# A nanobody against a Myxococcales SCP-2 family protein

The nanobody covered a surface built from helices and loops on its target, an SCP-2 sterol transfer family protein from a Myxococcales bacterium. Nonpolar side chains lay there among polar and charged ones.

Target sequence: MMTSQTNAREFFERQLVQRITPEWLASVEGSVFQFHITGEAGGSWIVDMRKTSEWVSEGEDEAADCTIGLSEDDLVLIVDGQLNPNMAYMLGKLRITGNIGLSLKIPPLLAG

Starting nanobody: EVQLVESGGGLVQAGGSLRLSCVASGITISNNYMAWYRQPPGNERDWVATIHGSKTYYADSVKGRFTVSRDNAKNTLYLQMNSLEPEDTATYYCWDYANRIWGQGTLVTVSS

The predicted pose of the binder on its target:
């Protein structure tokens, strides 16, 4: 499946909210995720599940519980279903550091 | 007591319209991420639409036909459903992400 409009900003500002199911939210309650996306339209986003609103913001939080790094090209491939996020992790394209339990929640979030 | 109560469901012919309401009591929903989900007979709950502030998000299957809105003065979430199809038959639930609470649901049946 391909989304011709996906880029890092579109993903974080629009698509990510759609992917936060009640079940996923329960599994990560109170956690803060830091994303670093490299590439032309990359950037840094915070997904703060301690909040009741405004979960996603642009910026950096050094105290994040889990930090995720990948290129915008790889993000798009994962969102499009063309790159398995677990495979991306094994290949070093998806880098995740911090809380191990939370790191397991990232592939499902990216795959949708 | 905190609760969400859906209403407005019923039997409607294909091509028709319905407006669902979800009244919140015991909480204020004005800034919360709020969503509509639906559960077709014999199936899992599927995401329909989310609202946060002035931003709205829709599943592809309902985009252009359904509109989610919120009346903060009445502490009420709405789902306007137009051009209804038999595939829209489901029990519709509202969900408050901040308080992690479901409504009890309202049944929508769309006849051909």
């Amino acid at each position: 499946m391909m989304t011709s409009q996906t880029n890092a900003r579109e993903f974080f500002e629009r698509q990510l909210v759609q992917r936060i199911t009640p079940e996923w939210l329960a599994s990560v309650e109170g956690s803060v995720f830091q994303f670093h996306i490299t590439g032309e339209a990359g950037g840094s986003w915070i997904v703060d599940m301690r909040k009741t609103s405004e979960w996603v913001s642009e910026g950096e939080d050094e105290a994040a519980d889990c930090t995720i790094g990948l290129s915008e090209d790889d993000l798009v491939l994962i969102v499009d279903g063309q790159l398995n996020p677990n495979m991306a992790y094994m290949l070093g394209k998806l880098r995740i550091t911090g809380n191990i339990g939370l790191s397991l929640k990232i592939p499902p979030l990216l795959a949708g | 007591e905190v609760q969400l109560v859906e209403s407005g469901g019923g039997l409607v012919q294909a091509g028709g319209s319905l407006r669902l309401s979800c009244v919140a009591s015991g909480i204020t929903i004005s800034n919360n991420y709020m969503a509509w989900y639906r559960q077709p007979p014999g199936n899992e709950r599927d995401w329909v639409a989310t609202i946060h502030g002035s931003k709205t998000y829709y599943a592809d299957s309902v985009k252009g036909r359904f509109t989610v809105s919120r009346d903060n003065a009445k502490n009420t979430l709405y789902l306007q459903m137009n051009s209804l199809e038999p595939e829209d038959t489901a029990t519709y639930y509202c969900w408050d992400y901040a308080n992690r609470i479901w409504g009890q649901g309202t049944l929508v049946t769309v006849s051909s």

Numbering is sequential along each chain, not by an antibody scheme. On the target, the site comprised helical residues E13, R14, V17, Q18, P22, E23, L25 and A26, and loop residues I20, T21, T52, S53, E54 and W55. All mutations were in the binder, each set made on the running best and compared with it. Nothing was measured in a laboratory: the structures and the outcomes were all computed.

## 1. Y33M and W95F

In the starting binder, Y33 of CDR1 lay against target V17, S53 and W55, and W95 of CDR3 rested on target P22. In silico, Y33M with W95F lowered the expected affinity. No reliable pose emerged, so the loss could not be traced to a contact or to either mutation, and both were dropped.

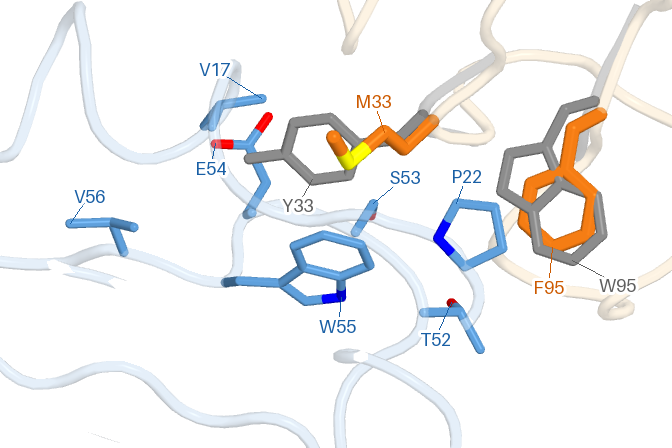
Y33M and W95F near target V17, P22, S53 and W55, with old side chains gray, new ones orange and target residues blue. Each close-up shows one of several predicted models, with close polar atoms joined by dashes; the description keeps to bonds found in a majority of the models.

## 2. Y33M and Y57W

Y33M was next paired with Y57W in CDR2, where the tyrosine covered target R14, V17 and Q18. The predicted outcome for engagement of the target was a loss. The binder again could not be placed with confidence. Y33M was common to both designs, which made it a suspect, but the starting sequence stayed in place without that question being settled.

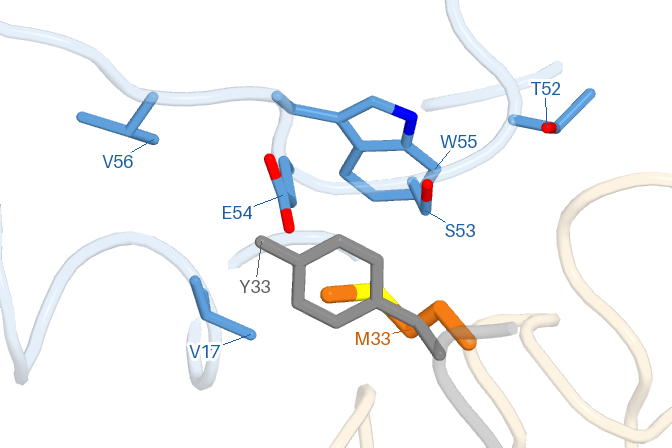
Y33M near target V17, S53 and W55.

## 3. Y57W and Y97F

This design combined Y57W, on the same helical patch, with Y97F in CDR3. Binder Y97 had touched target I20, L25 and W55 and hydrogen-bonded to the I20 backbone. The model indicated that the pair strengthened the interface, and it became the running best.

W57 kept the tyrosine's packing and added a hydrogen bond to the target R14 backbone. F97 gave up its hydrogen bond but extended its packing to target T21 and P22. Binder H52 lost a hydrogen bond to target E54, and binder R100 its salt bridge to target E29. Better ring packing may have outweighed these polar losses, though neither mutation was tested alone.

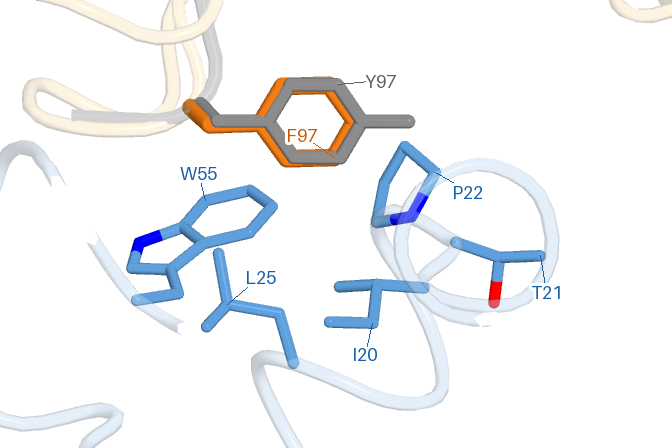
Y97F among target I20, T21, P22, L25 and W55.

## 4. N31T and Y33M

Binder N31 in CDR1 only grazed target T52 and S53, while Y33 packed on target V17, S53 and W55. Judged against the running best, the predicted hold of the N31T, Y33M variant was far looser. With no dependable pose to explain the loss, both mutations were set aside.

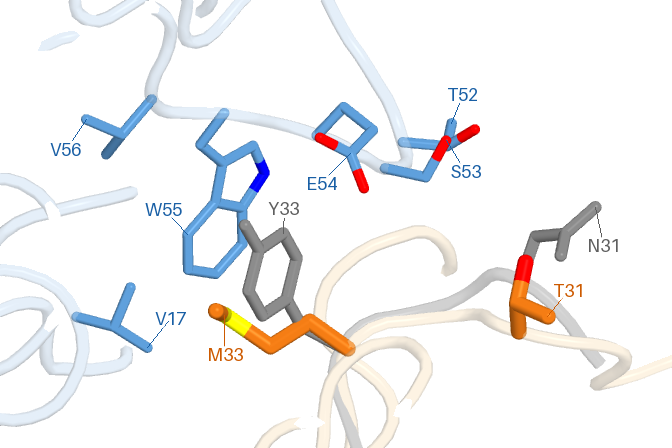
N31T and Y33M laid onto the earlier design's pose, near target V17, T52, S53 and W55.

## 5. Y33M

Here Y33M was made alone, removing the ring that met target V17, S53 and W55. Predicted affinity was greatly reduced, and the pose was again uncertain. Methionine was thus enough to cause the loss in this background, perhaps because the binder relied on the rigid ring to settle against the target. Tyrosine was retained.

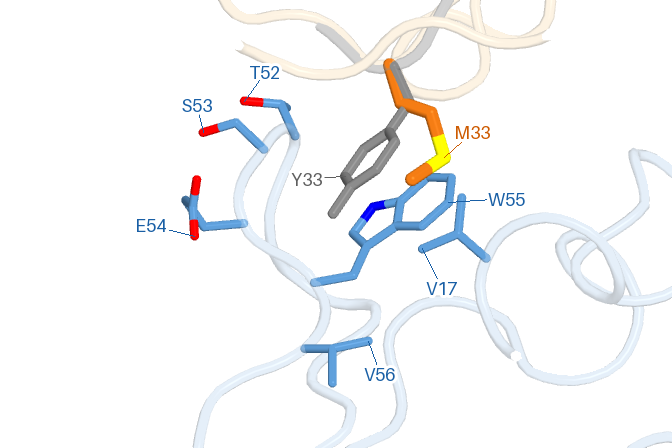
Y33M laid onto the earlier design's pose, near target V17, S53 and W55.

## 6. N31T, H52G and W95F

Binder N31 brushed target T52 and S53, binder H52 in CDR2 leaned on target E54, and binder W95 covered target P22. In silico, N31T, H52G and W95F together raised the expected affinity, and all were carried forward.

T31 remained peripheral, F95 still covered the proline, and G52 made no lasting contact. Binder Y33 gained a hydrogen bond to the target E54 backbone. Removing the histidine may have let the target loop approach more closely, but the gain belonged to the set as a whole.

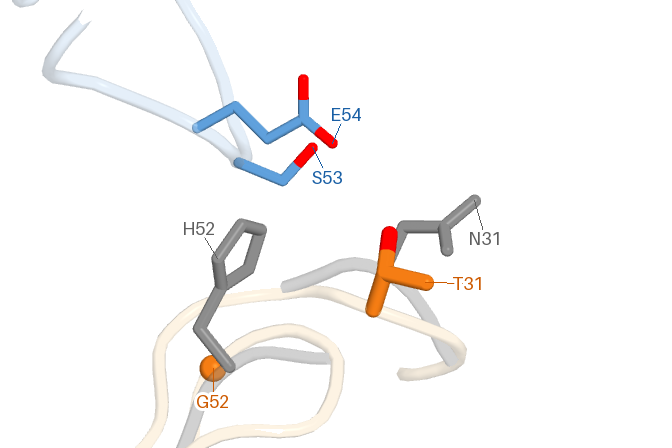
N31T and H52G near target S53 and E54.

## 7. R100Y

Binder R100 in CDR3, no longer paired with target E29, lay against target L25. The computed outcome of R100Y for engagement of the target was an improvement, giving a new running best.

Y100 spread across target P22, L25 and A26 and hydrogen-bonded to the P22 backbone, while binder F97 lost contact with target T21. A ring with a polar tip probably suited this nonpolar helical surface better than a flexible, charged side chain.

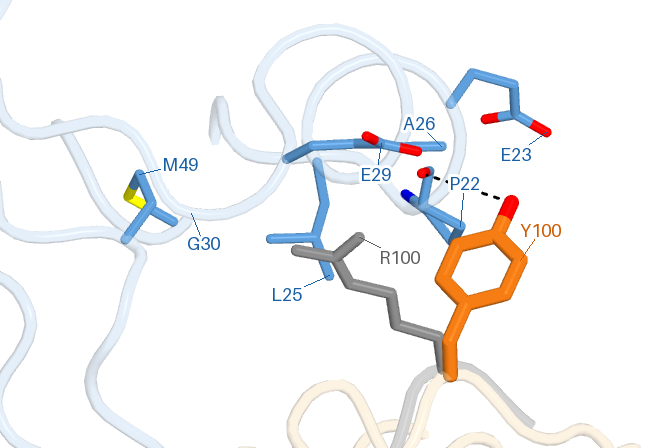
R100Y near target P22, L25, A26 and E29.

## 8. Y100W

Y100W enlarged the binder ring that covered target P22, L25 and A26 and bonded to the P22 backbone. According to the model, it greatly weakened the interface, so tyrosine stayed. W100 made the same contacts, and binder F97 even regained target T21. The contacts therefore did not explain the result, although the bulkier indole may have fitted less comfortably.

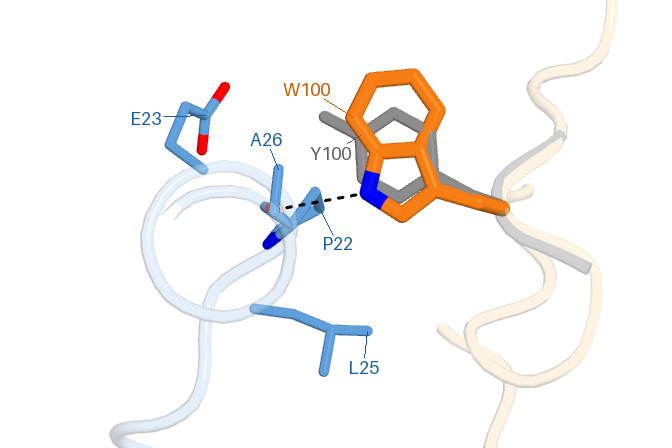
Y100W beside target P22, E23, L25 and A26.

## 9. Y33F, F97Y and Y100F

These mutations removed hydroxyls from binder positions 33 and 100 and restored one at 97. Y33 by now packed on target V17, S53, E54 and W55, with hydrogen bonds to the E54 and W55 backbone and a main-chain bond to target T52. F97 touched target I20, P22, L25 and W55, and Y100 sat on target P22, L25 and A26. Against the running best, the variant's modelled hold was far looser, and it was discarded.

F33 kept its packing and main-chain bond but lost the other hydrogen bonds. Y97 no longer reached I20 or P22, and F100 lost both L25 and the bond to P22. Any of these losses could have contributed.

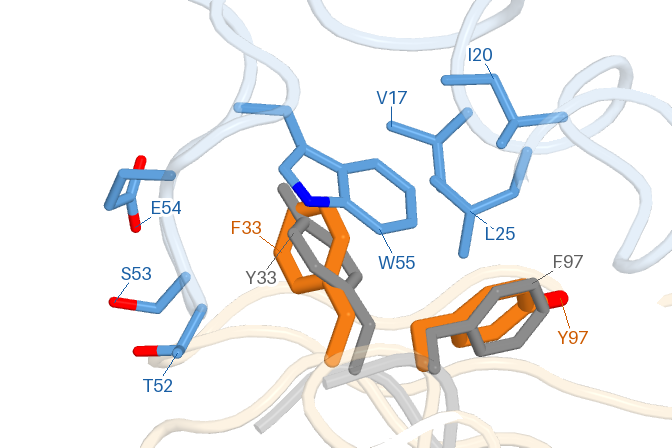
Y33F and F97Y near target V17, I20, L25, E54 and W55.

## 10. Y33F and F95Y

Y33F, at the tyrosine bonded to the target E54 and W55 backbone, was combined with F95Y, at the ring on target P22. Predicted affinity fell sharply, and neither was kept.

F33 again lacked the tyrosine's hydrogen bonds. Y95 still touched P22, but binder Y100 lost its packing and hydrogen bond there. The added hydroxyl may have disturbed the rings around the proline, though its effect could not be separated from that of Y33F.

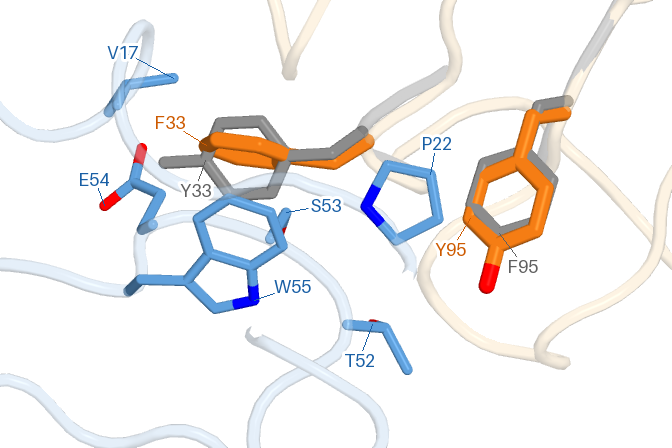
Y33F and F95Y near target V17, P22, E54 and W55.

## 11. Y33M

Y33M was tried alone on the current background, where the tyrosine packed on target V17 and bonded to the loop from T52 to W55. In silico, it raised the expected affinity and became the running best.

M33 kept the main-chain bond to target T52 and packed on S53 and W55, giving up the tyrosine's other contacts, so the contacts alone did not explain the gain. Since design 5, the binder had acquired N31T, H52G, W95F and R100Y. These may have secured the pose enough for a flexible side chain to be useful. The same mutation had opposite predicted effects in different surroundings.

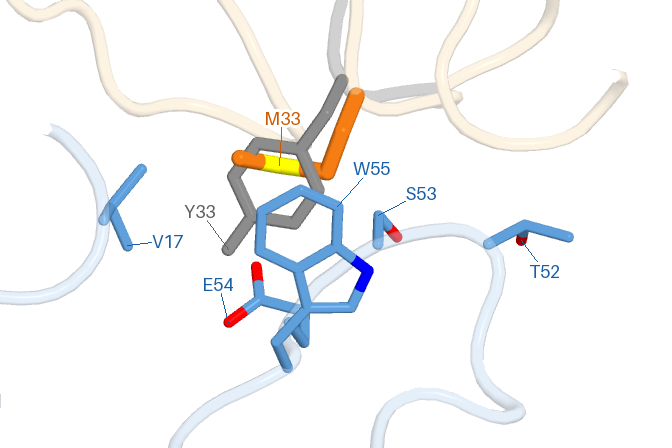
Y33M near target V17, T52, S53 and W55.

## 12. K55R and A98Q

Binder K55 in CDR2 lay at the fringe of target E13, and binder A98 in CDR3 touched target T52. The predicted outcome of K55R with A98Q was a large loss of engagement, leaving the running best unchanged.

R55 hydrogen-bonded to the target E13 backbone and Q98 still met T52, but binder Y100 lost target L25. The larger residue at 98 may have displaced CDR3, although neither mutation was isolated.

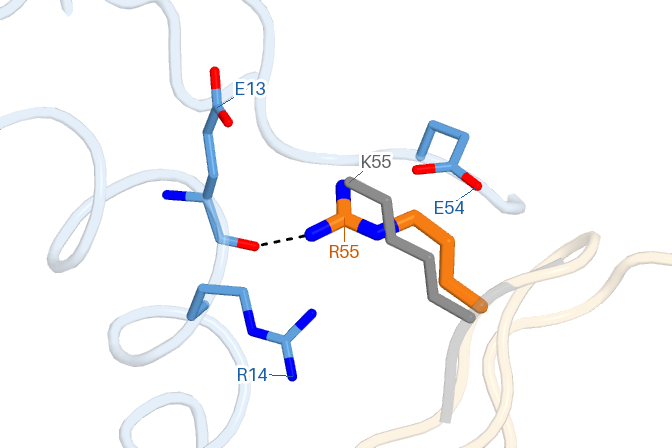
K55R near target E13, R14 and E54.

## 13. Y58L

Binder Y58 in CDR2 made only glancing contact with target Q18. In the model, Y58L left the strength of the interface about the same, and it was not adopted. L58 had no persistent target contact, and binder W57 stopped packing on Q18. Position 58 apparently contributed little.

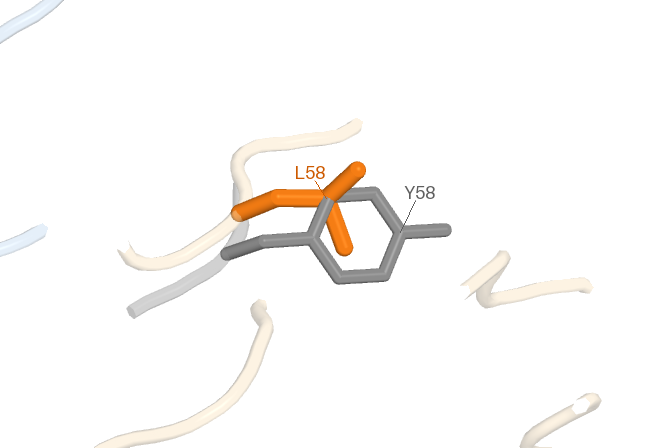
Y58L, with no target residue close enough to be drawn.

## 14. T31S, W57V and A98Y

Binder T31 skimmed target T52 and S53, binder A98 touched T52, and binder W57 spanned target R14, V17 and Q18 while bonding to the R14 backbone. Relative to the running best, the computed hold of the T31S, W57V, A98Y variant was far looser, so it was dropped.

V57 reached only V17. Y98 stayed on T52, while binder Y100 lost target L25, as it had when position 98 was enlarged before. New backbone hydrogen bonds, from binder S31 to target S53 and from binder G53 and S54 to target E54, did not compensate. Reduced helix coverage and crowding at 98 were both plausible causes.

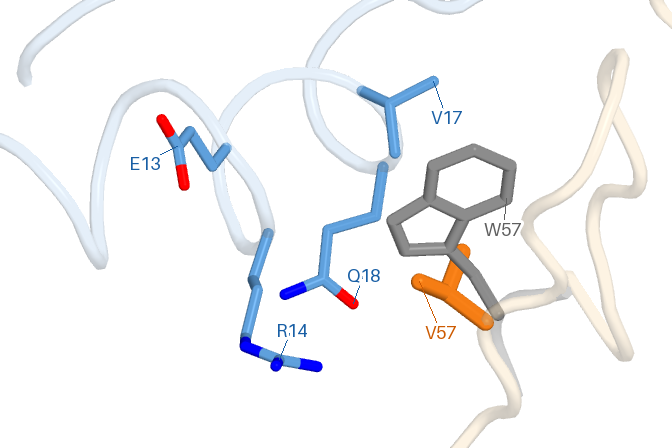
W57V beside target E13, R14, V17 and Q18.

## 15. F95V

F95V replaced the binder ring on target P22 with a short, branched side chain. Predicted affinity was greatly reduced, and phenylalanine remained.

V95 still touched P22, but other contacts shifted. Binder W57 lost target Q18 and moved its hydrogen bond from the R14 backbone to that of E13, binder F97 lost target I20, and binder T50 met target V17. Aromatic faces stack well on proline, and this one probably helped to position the whole binder.

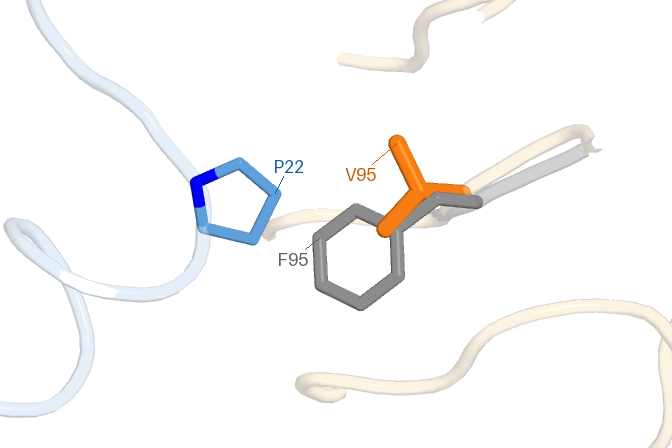
F95V beside target P22.

## 16. Y100W

Y100W was revisited with M33 present, again replacing the tyrosine on target P22, L25 and A26. In silico, it lowered the expected affinity and was not kept.

W100 retained the hydrogen bond to the P22 backbone but no longer packed on that residue. A new salt bridge between binder R45 and target E23 did not make up the difference. Tyrosine appeared to be the better-sized ring in both backgrounds.

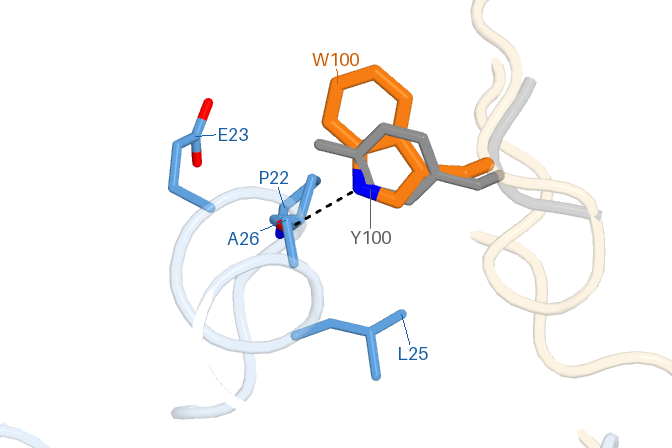
Y100W near target P22, E23, L25 and A26.

## What the target wanted from a binder

The best overall was design 11, carrying N31T, Y33M, H52G, Y57W, W95F, Y97F and R100Y. Its modelled interface was confident, and it was predicted to bind far better than the start.

Final nanobody: EVQLVESGGGLVQAGGSLRLSCVASGITISTNMMAWYRQPPGNERDWVATIGGSKTWYADSVKGRFTVSRDNAKNTLYLQMNSLEPEDTATYYCFDFANYIWGQGTLVTVSS

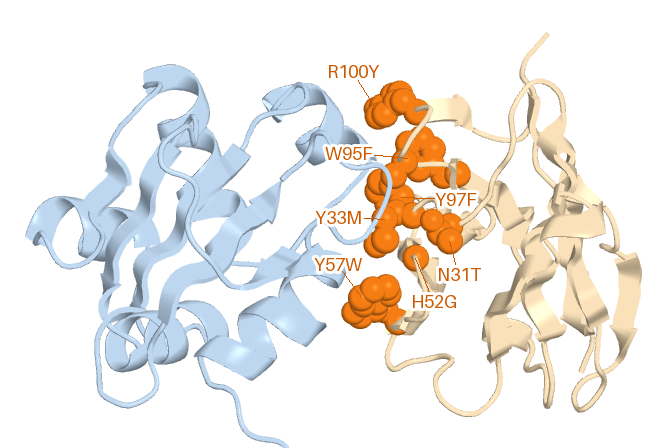
The final complex, with the target pale blue, the binder pale orange and side chains that differ from the start as orange spheres.

The predictions favored aromatic rings around target P22, supplied by binder F95, F97 and Y100 and by framework Y37 and W102. F97 also covered target I20, L25 and W55, while Y100 combined packing on L25 and A26 with a backbone hydrogen bond. On the neighboring helix, they favored a broad side chain such as binder W57 across target R14, V17 and Q18, supported by binder T56 and W47. Beside the target loop from T52 to W55, the best design had small residues at binder positions 52 and 98. Methionine at 33 was favored only after other positions had changed.

The clearest choices to avoid were valine at binder position 95 and tryptophan at 100. Phenylalanine at 33, valine at 57, added hydroxyls at 95 or 97 and larger residues at 98 were also suspect, but were tested only in combinations. Extra polar contacts at the rim did not rescue the predicted binding of designs that lost central packing.